Substitutions in a helical minibinder against a glyoxalase-like domain protein

The most distinctive residue of this site was an aspartate on a loop, next to strands bearing leucine, isoleucine and tyrosine side chains. It belonged to the target, a glyoxalase-like domain protein from Planctomycetota, which a 93-residue minibinder approached with two helices. All structures here were predicted, and every binding outcome was computed from them rather than measured.

Target sequence: MKLHHIGVPVKEKMPDMMNFEPIKCWATDPETTPGRVEYLFFEPGSPITEPVTSVPHLAYRVDNFQEAIQGKQCVVGPMEVVPGLWIGFFWEDGNLIEYHEVPKA

Starting binder: HKGMTKEERREERERLIRKLRMLIRFFYELQVFYPSQTQIFEEAIDEAARAGDEEKRRRLAEQYEDFIEKMEEALPSMVREMIRLIREIRELE

Modelled complex:
């Protein structure tokens, strides 16, 4: 399993952030951000809570979200941000880990 | 900046300056994050080794190597982007 991006929470909105309205989050696109880092700004009332709002996380893209999270308990999530886009956050071996599945083409 | 009005140049310059400021801050934050994360990986790998859990040790070692590869790519990429932004900002003055 290969690291997809590093998620870094920030305390203010940045230029070029995209809005993920269902989770009250603004984020840069790691595909176009130098270093494949995703900067995230969470609005008050976001369903995404601590530790995600203050701790950087390592994000892995998986083909099957339910298989990836089997037997694990999310610290935040699981949740479907938009149809087919699943995310969940976990503490694994001292790391804050995100698994996500993107919509199938 | 070809075909841009004076106002459009000023607005774009201000946008780029904000982007540069944020990139510099993030580069600094990443310099703190990187050694902390390597310590976490090294401690987890050592713990798995002491426990005799070779499957876990190998998995963690692969994740660590991949993390280092990504970080070693990211840091120079951020420096190149800073340089590019500085040049563009100067061209819009």
């Amino acid at each position: 399993m290969k690291l997809h991006h590093i998620g870094v929470p920030v305390k203010e909105k940045m230029p070029d952030m995209m809005n993920f309205e269902p989770i009250k989050c603004w984020a840069t696109d790691p595909e176009t951000t130098p270093g494949r880092v995703e900067y995230l700004f969470f609005e008050p009332g976001s369903p995404i809570t601590e530790p995600v709002t203050s701790v950087p996380h390592l994000a892995y893209r998986v083909d099957n979200f339910q298989e990836a999270i089997q037997g694990k308990q999310c610290v935040v999530g699981p949740m479907e941000v938009v149809p087919g886009l699943w995310i969940g956050f976990f503490w694994e071996d001292g790391n804050l880990i995100e698994y996500h599945e993107v919509p199938k083409a | 900046h070809k075909g841009m009005t004076k106002e459009e140049r000023r607005e774009e310059r201000e946008r780029l300056i904000r982007k540069l400021r944020m990139l510099i801050r993030f580069f600094y934050e990443l310099q703190v994050f990187y050694p902390s994360q390597t310590q976490i990986f090294e401690e987890a790998i050592d713990e798995a080794a002491r426990a005799g859990d070779e499957e876990k040790r190998r998995r963690l070692a692969e994740q660590y190597e991949d993390f280092i590869e990504k970080m070693e790519e990211a840091l120079p990429s951020m420096v190149r982007e800073m340089i590019r932004l500085i040049r563009e900002i100067r061209e819009l003055e």

A script chose the substitutions and applied each step to the current lead, initially the starting binder.

Step 1 combined Glu29Asp and Phe67Gln. Binder Glu29, on helix 1, only grazed target Val8, while Phe67, on helix 2, lay against target Ile6 and Leu58. The pair made predicted binding far weaker. No reliable pose emerged, but a polar amide probably suited that hydrophobic patch poorly.

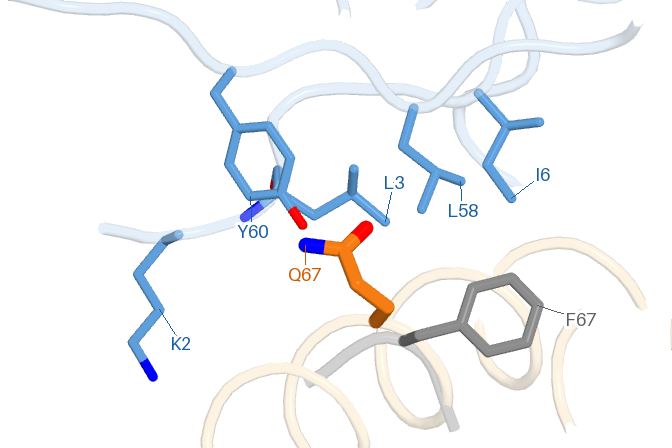
Phe67Gln overlaid on the earlier pose, with the old side chain gray, the new one orange, and target residues including Ile6 and Leu58 blue. Throughout, dashed lines are the polar contacts of just the one model drawn; the text goes by what most predictions agree on, which may be fewer bonds.

Step 2 altered the binder by Phe26Trp and Asp66Leu. Phe26, on helix 1, touched target Val10, Met14 and Tyr39, and Asp66, on helix 2, met target Lys2 and hydrogen-bonded to the backbone of target Leu3. The modelled grip loosened greatly. The binder could not be placed with confidence, and either the larger ring or the removal of a hydrogen-bonding group could have been responsible.

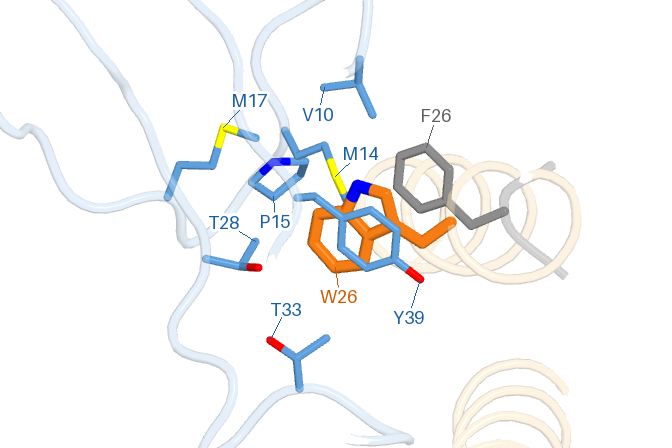
Phe26Trp overlaid on the earlier pose, near target Val10, Met14 and Tyr39.

Step 3 tried Ala44Phe on helix 1 and Leu60Phe on helix 2. The alanine had brushed target Asp93, the loop aspartate, and the leucine had rested against it. This variant was predicted to bind far less avidly than the current lead. Its pose was uncertain, though the bulky rings may have crowded the loop.

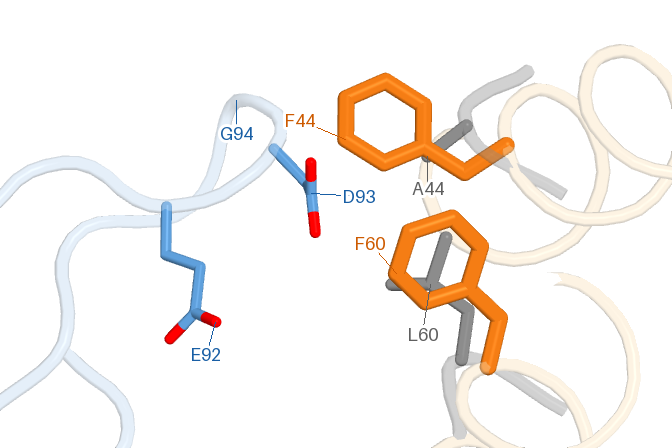
Ala44Phe and Leu60Phe beside target Glu92, Asp93 and Gly94.

Step 4, Arg59His, replaced a helix 2 arginine that formed a salt bridge with target Asp93. It made computed binding weaker and left no trustworthy pose. Histidine is shorter and mostly uncharged, but without contacts to inspect, the cause remained open.

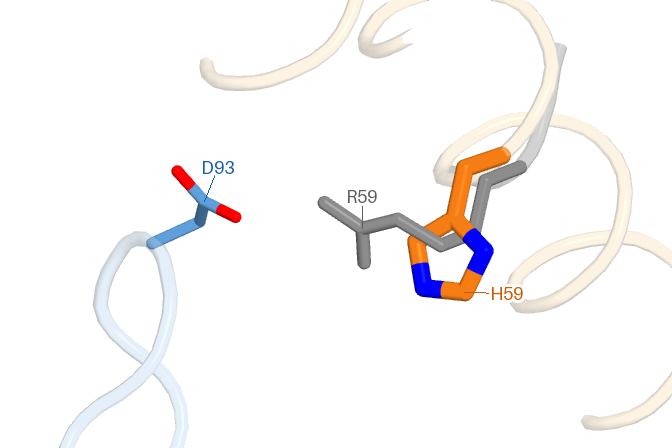
Arg59His beside target Asp93.

Step 5 changed the same arginine by Arg59Gln and added Arg15Leu on helix 1, where the old side chain just reached target Asp16. The predicted grip stayed about as it was. Leu15 settled against target Pro15, and Gln59 had no lasting contact. The salt bridge therefore looked dispensable, and its loss alone seemed a poor explanation for the histidine result.

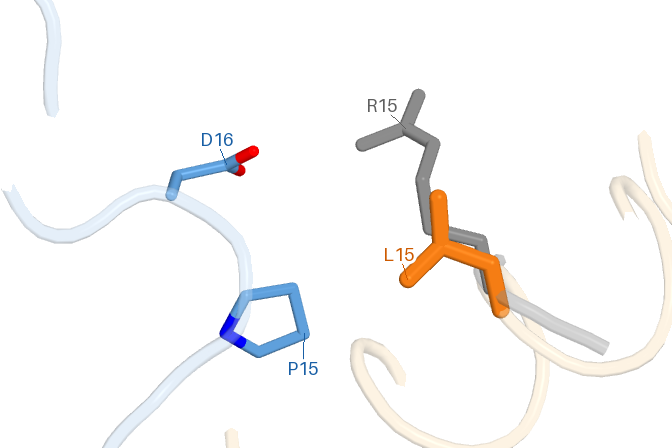
Arg15Leu near target Pro15 and Asp16.

Step 6, Phe33Leu, shrank a helix 1 side chain lying against target Ile6 and Pro56. The variant was expected to bind about as well as the current lead. Leucine retained only Pro56, while binder Asp66 gained a salt bridge with target Lys2. A smaller hydrophobic residue apparently sufficed here.

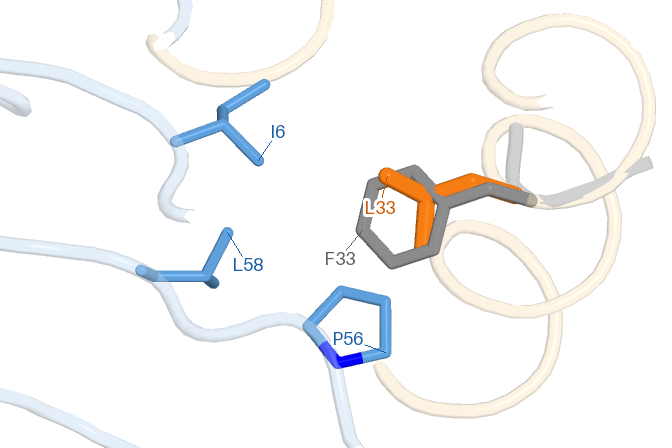
Phe33Leu among target Ile6, Pro56 and Leu58.

Step 7, Lys19Ala, removed a helix 1 salt bridge to target Asp16. It made predicted binding essentially no different. Alanine found no stable partner, suggesting that the charge pair had added little, as is common when water competes for the charges. The starting binder remained the current lead.

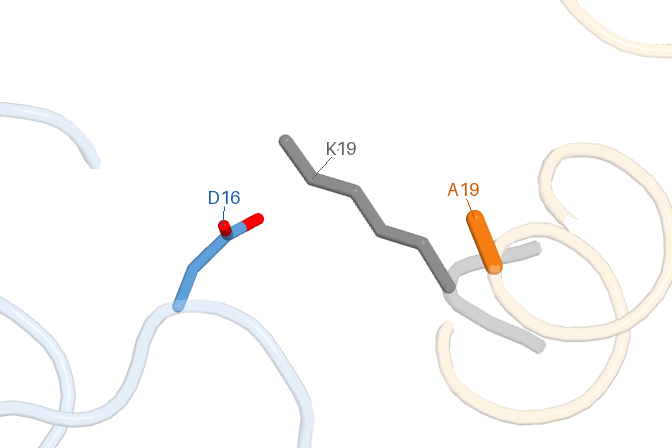
Lys19Ala near target Asp16.

Step 8 altered helix 1 by Phe26Pro and Glu43Arg. Phe26 had covered target Val10, Met14 and Tyr39, whereas Glu43 had no persistent contact. The modelled grip tightened, and both substitutions were carried forward. Pro26 kept only Tyr39, and Arg43 also stayed unengaged. Binder Leu30 now met target Val8 and binder Gln63 met target Tyr60, although binder Phe33 left target Ile6. Proline is compact and can bend a helix, so it may have let the binder seat differently, but its effect was not separated from the charge reversal.

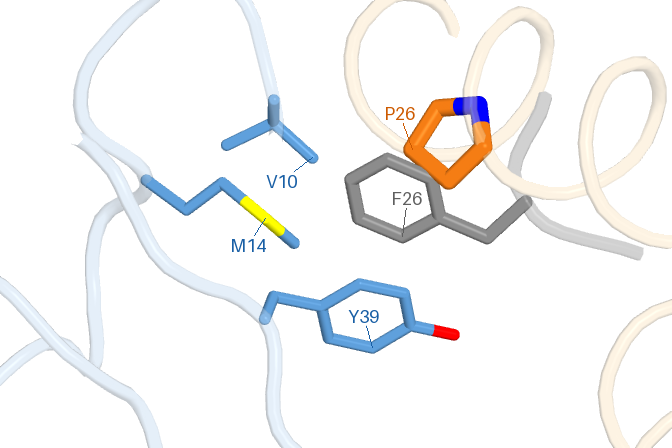
Phe26Pro beside target Val10, Met14 and Tyr39.

Step 9 paired Arg59Lys with Ala74Val on helix 2. The arginine bridged to target Asp93, and the alanine skimmed target Pro34, Gly35 and Val37. The variant was predicted to bind about as avidly as the current lead and was not kept. Val74 pressed against target Val37, while Lys59 only grazed target Glu92. Gains elsewhere, including binder Leu23 against target Tyr39, may have been offset by losses such as the contact with target Tyr60.

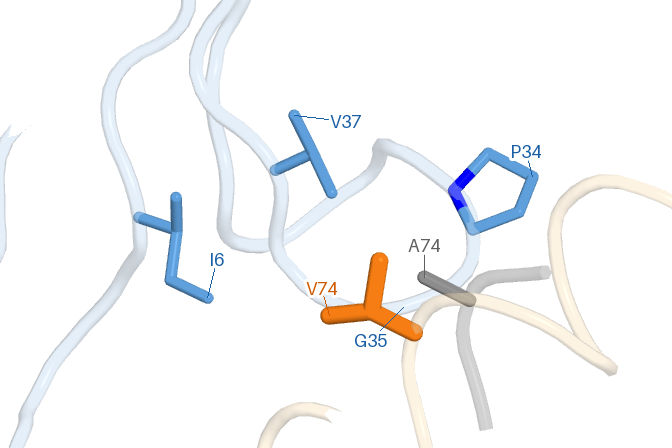
Ala74Val near target Ile6, Pro34, Gly35 and Val37.

Step 10 introduced Phe67Lys and Met78Phe on helix 2. Phe67 sat against target Leu3, Ile6 and Leu58, and Met78 lightly touched target Tyr39. Together the substitutions made computed binding much weaker. There was no dependable pose. Burying a charge in the hydrophobic patch was a plausible cause, though the added ring could also have interfered.

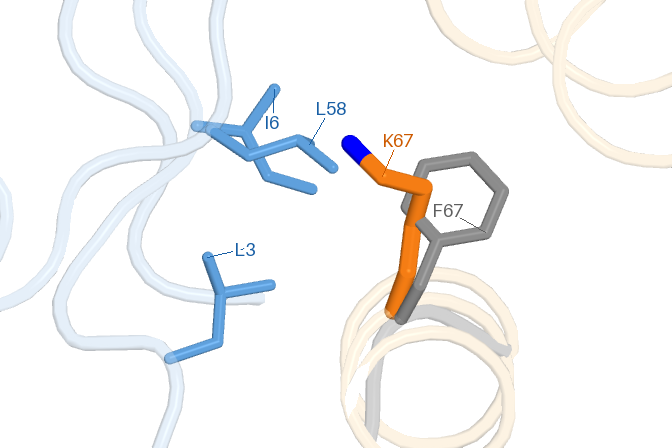
Phe67Lys overlaid on the earlier pose, with target Leu3, Ile6 and Leu58.

Step 11 altered the binder by Gln63Met alone, at a helix 2 position resting on target Tyr60. The predicted grip tightened, and this became the current lead. Methionine kept that contact, while binder Leu23 reached target Tyr39, binder Phe41 reached target Asn95, and binder Asp66 formed a salt bridge with target Lys2. A nonpolar thioether of similar length probably fitted the aromatic ring better than an amide, which has to shed water to be buried.

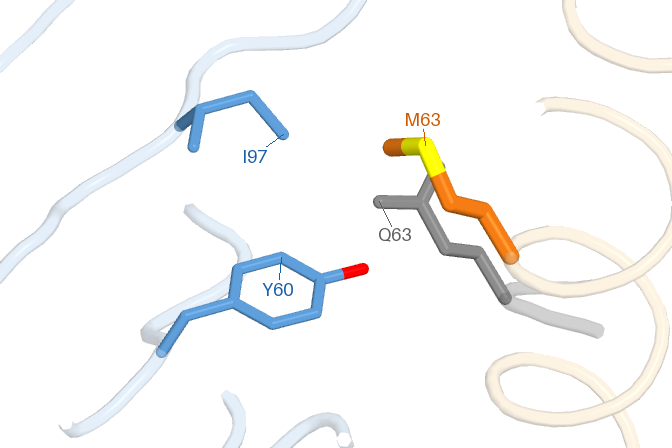
Gln63Met beside target Tyr60 and Ile97.

Step 12 tried Arg15His and Ala44Val, where the old residues made glancing contact with target Asp16 and Asp93, respectively. The variant was expected to bind about as well as the current lead, which stayed in place. His15 leaned on target Pro15 and Val44 on target Asp93, and binder Gln37 gained a hydrogen bond to the backbone of target Gly94. These additions seemed to bring little net benefit.

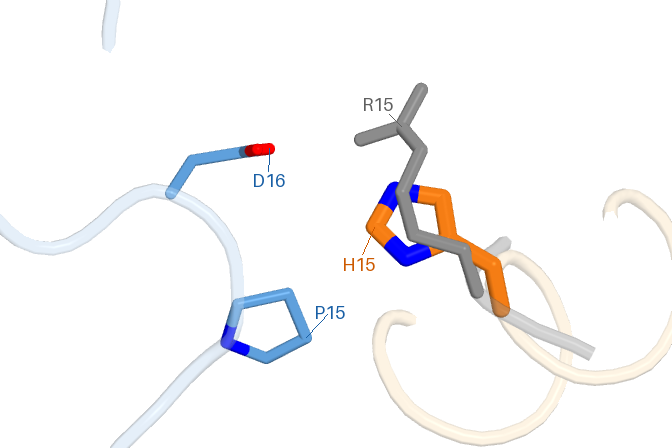
Arg15His near target Pro15 and Asp16.

Step 13 combined Leu60Ile and Phe67Leu, at residues lying against target Asp93 and Leu58, respectively. The pair made predicted binding far weaker. Ile60 scarcely reached Asp93, Leu67 only skimmed target Leu3, Ile6 and Leu58, and binder Leu23 lost target Tyr39. Hydrophobicity alone was apparently insufficient: leucine may have lacked reach, or the beta-branched isoleucine may have fitted its helix poorly.

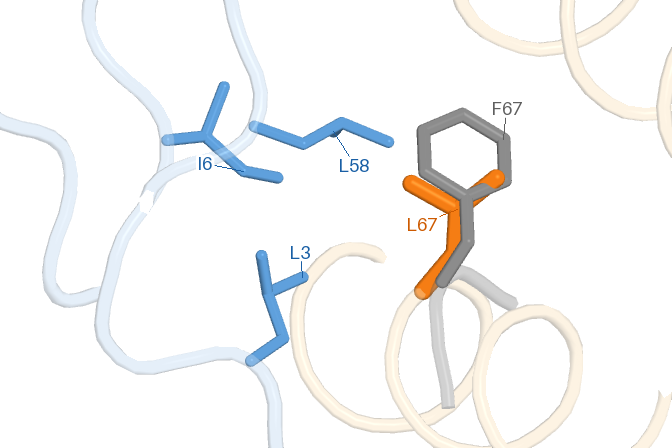
Phe67Leu among target Leu3, Ile6 and Leu58.

Step 14 altered helix 2 by Lys56Gln and Lys70Gln. Lys56 formed a salt bridge with target Asp93, and Lys70 touched target Leu3 while sitting near the like charge of target Arg36. The modelled grip was essentially unchanged, and neither substitution was retained. Gln56 hydrogen-bonded to Asp93, and Gln70 to target Arg36 and the backbone at Gly35 and Arg36. Relieving the repulsion may have balanced giving up the salt bridge.

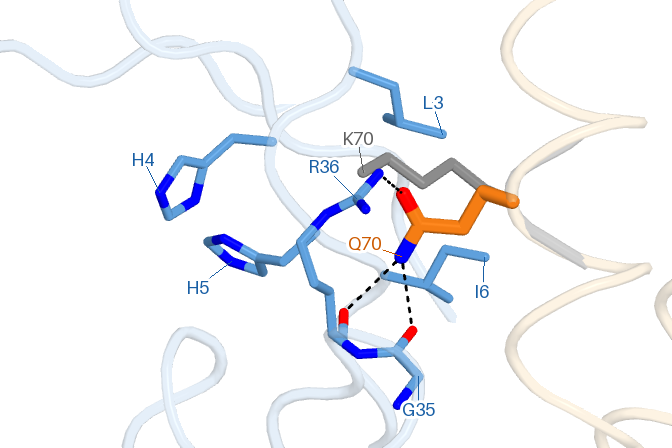
Lys70Gln near target Leu3, Ile6, Gly35 and Arg36.

Step 15, Phe41Ala, removed a helix 1 ring that contacted target Leu58 and Asn95. The variant was predicted to bind far less avidly than the current lead. Ala41 held no steady contact, and binder Ser77 lost target Pro34 at the other end of the site. Because this substitution came alone, it pointed to Phe41 as an anchor, probably through covering Leu58.

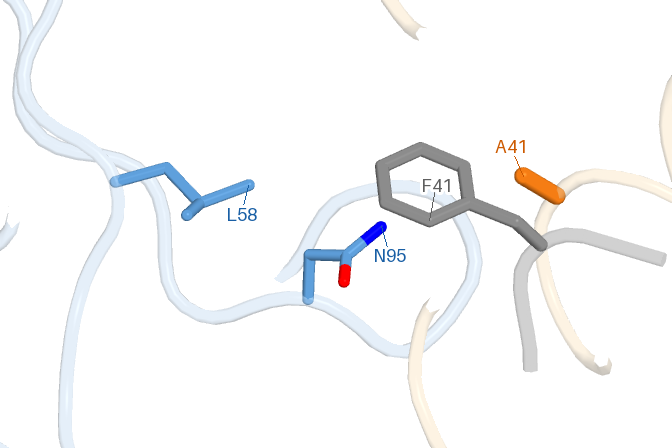
Phe41Ala beside target Leu58 and Asn95.

Step 16 brought Phe67Met and Lys70Ala. Phe67 rested on target Leu58, and Lys70 still touched target Leu3 close to Arg36. The pair made computed binding stronger and was carried forward. Met67 preserved the Leu58 contact, and Ala70 met target Ile6. Binder Pro26 and Leu30 gained target Val8 and Pro56, respectively, while binder Arg59 and Leu60 let go of target Asp93. Flexible methionine may have reached where leucine had not, and alanine removed a likely repulsion, but neither could be credited alone.

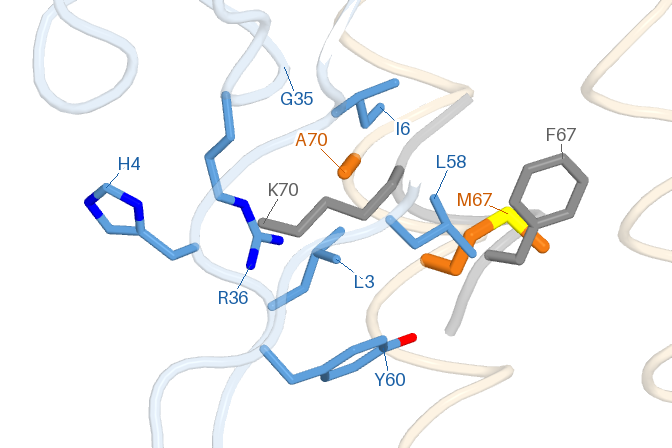
Phe67Met and Lys70Ala with target Leu3, Ile6, Arg36 and Leu58.

Step 17 altered the binder by Ala44Ser, where alanine now sat against target Asp93. The predicted grip stayed much the same, so alanine was retained. Serine made the same contact. Given the valine and phenylalanine variants, this position seemed to accept modest side chains, though perhaps not a large ring.

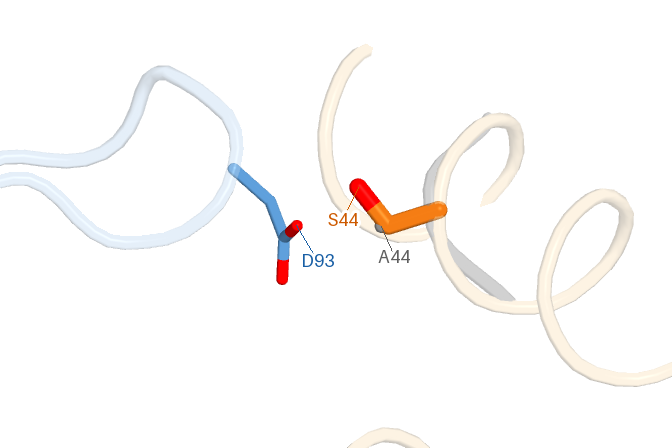
Ala44Ser beside target Asp93.

Step 18 combined Met63Ala and Met67Ala. Met63 touched target Met1 and Tyr60, with a hydrogen bond from its backbone to the tyrosine, and Met67 touched target Leu58. The variant was expected to bind far less avidly than the current lead. Ala63 had no lasting contact, and Ala67 met target Leu3 instead of Leu58. Methyl groups probably could not fill the space, although the loss could not be divided between the positions.

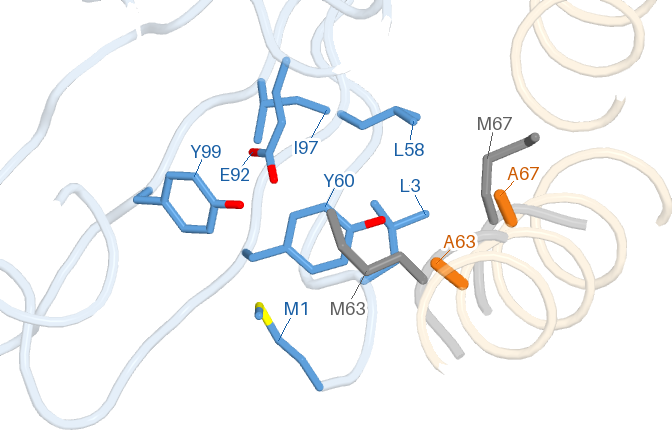
Met63Ala and Met67Ala near target Met1, Leu3, Leu58 and Tyr60.

The best design came from step 16 and carried Phe26Pro, Glu43Arg, Gln63Met, Phe67Met and Lys70Ala. It had a confidently modelled interface and was predicted to bind far better than the starting binder.

Final binder: HKGMTKEERREERERLIRKLRMLIRPFYELQVFYPSQTQIFERAIDEAARAGDEEKRRRLAEMYEDMIEAMEEALPSMVREMIRLIREIRELE

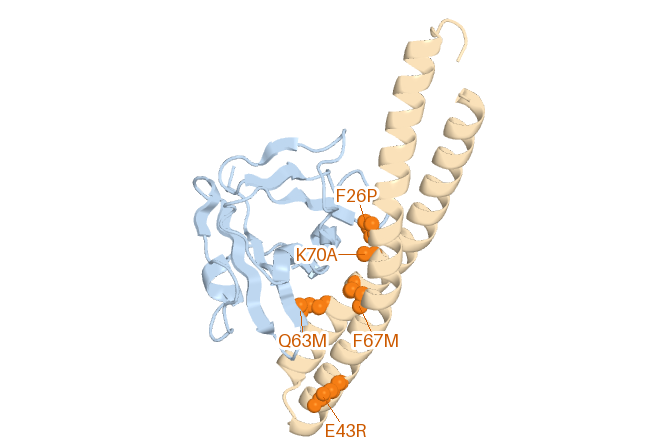
The whole final complex, with the target pale blue, the binder pale orange, and side chains that differ from the start as orange spheres.

Overall, the predictions favored well-fitted hydrophobic cover over target Leu58 and Tyr60, supplied by phenylalanine at binder position 41, methionine at 63, and methionine or phenylalanine at 67. The evidence was cleanest at 41 and 63, which were each changed alone. They also favored compact residues at 26 and 70, with proline against target Val8 and Tyr39 and alanine against target Ile6, though each arrived with another substitution. Position 33 accepted leucine, position 44 accepted small side chains, and the salt bridges from binder positions 19, 56 and 59 each appeared replaceable. The predictions disfavored alanine at 41 and histidine at 59. On the less certain evidence of paired substitutions, they also argued against tryptophan at 26, bulky rings beside target Asp93, and polar, charged or shorter side chains at 67.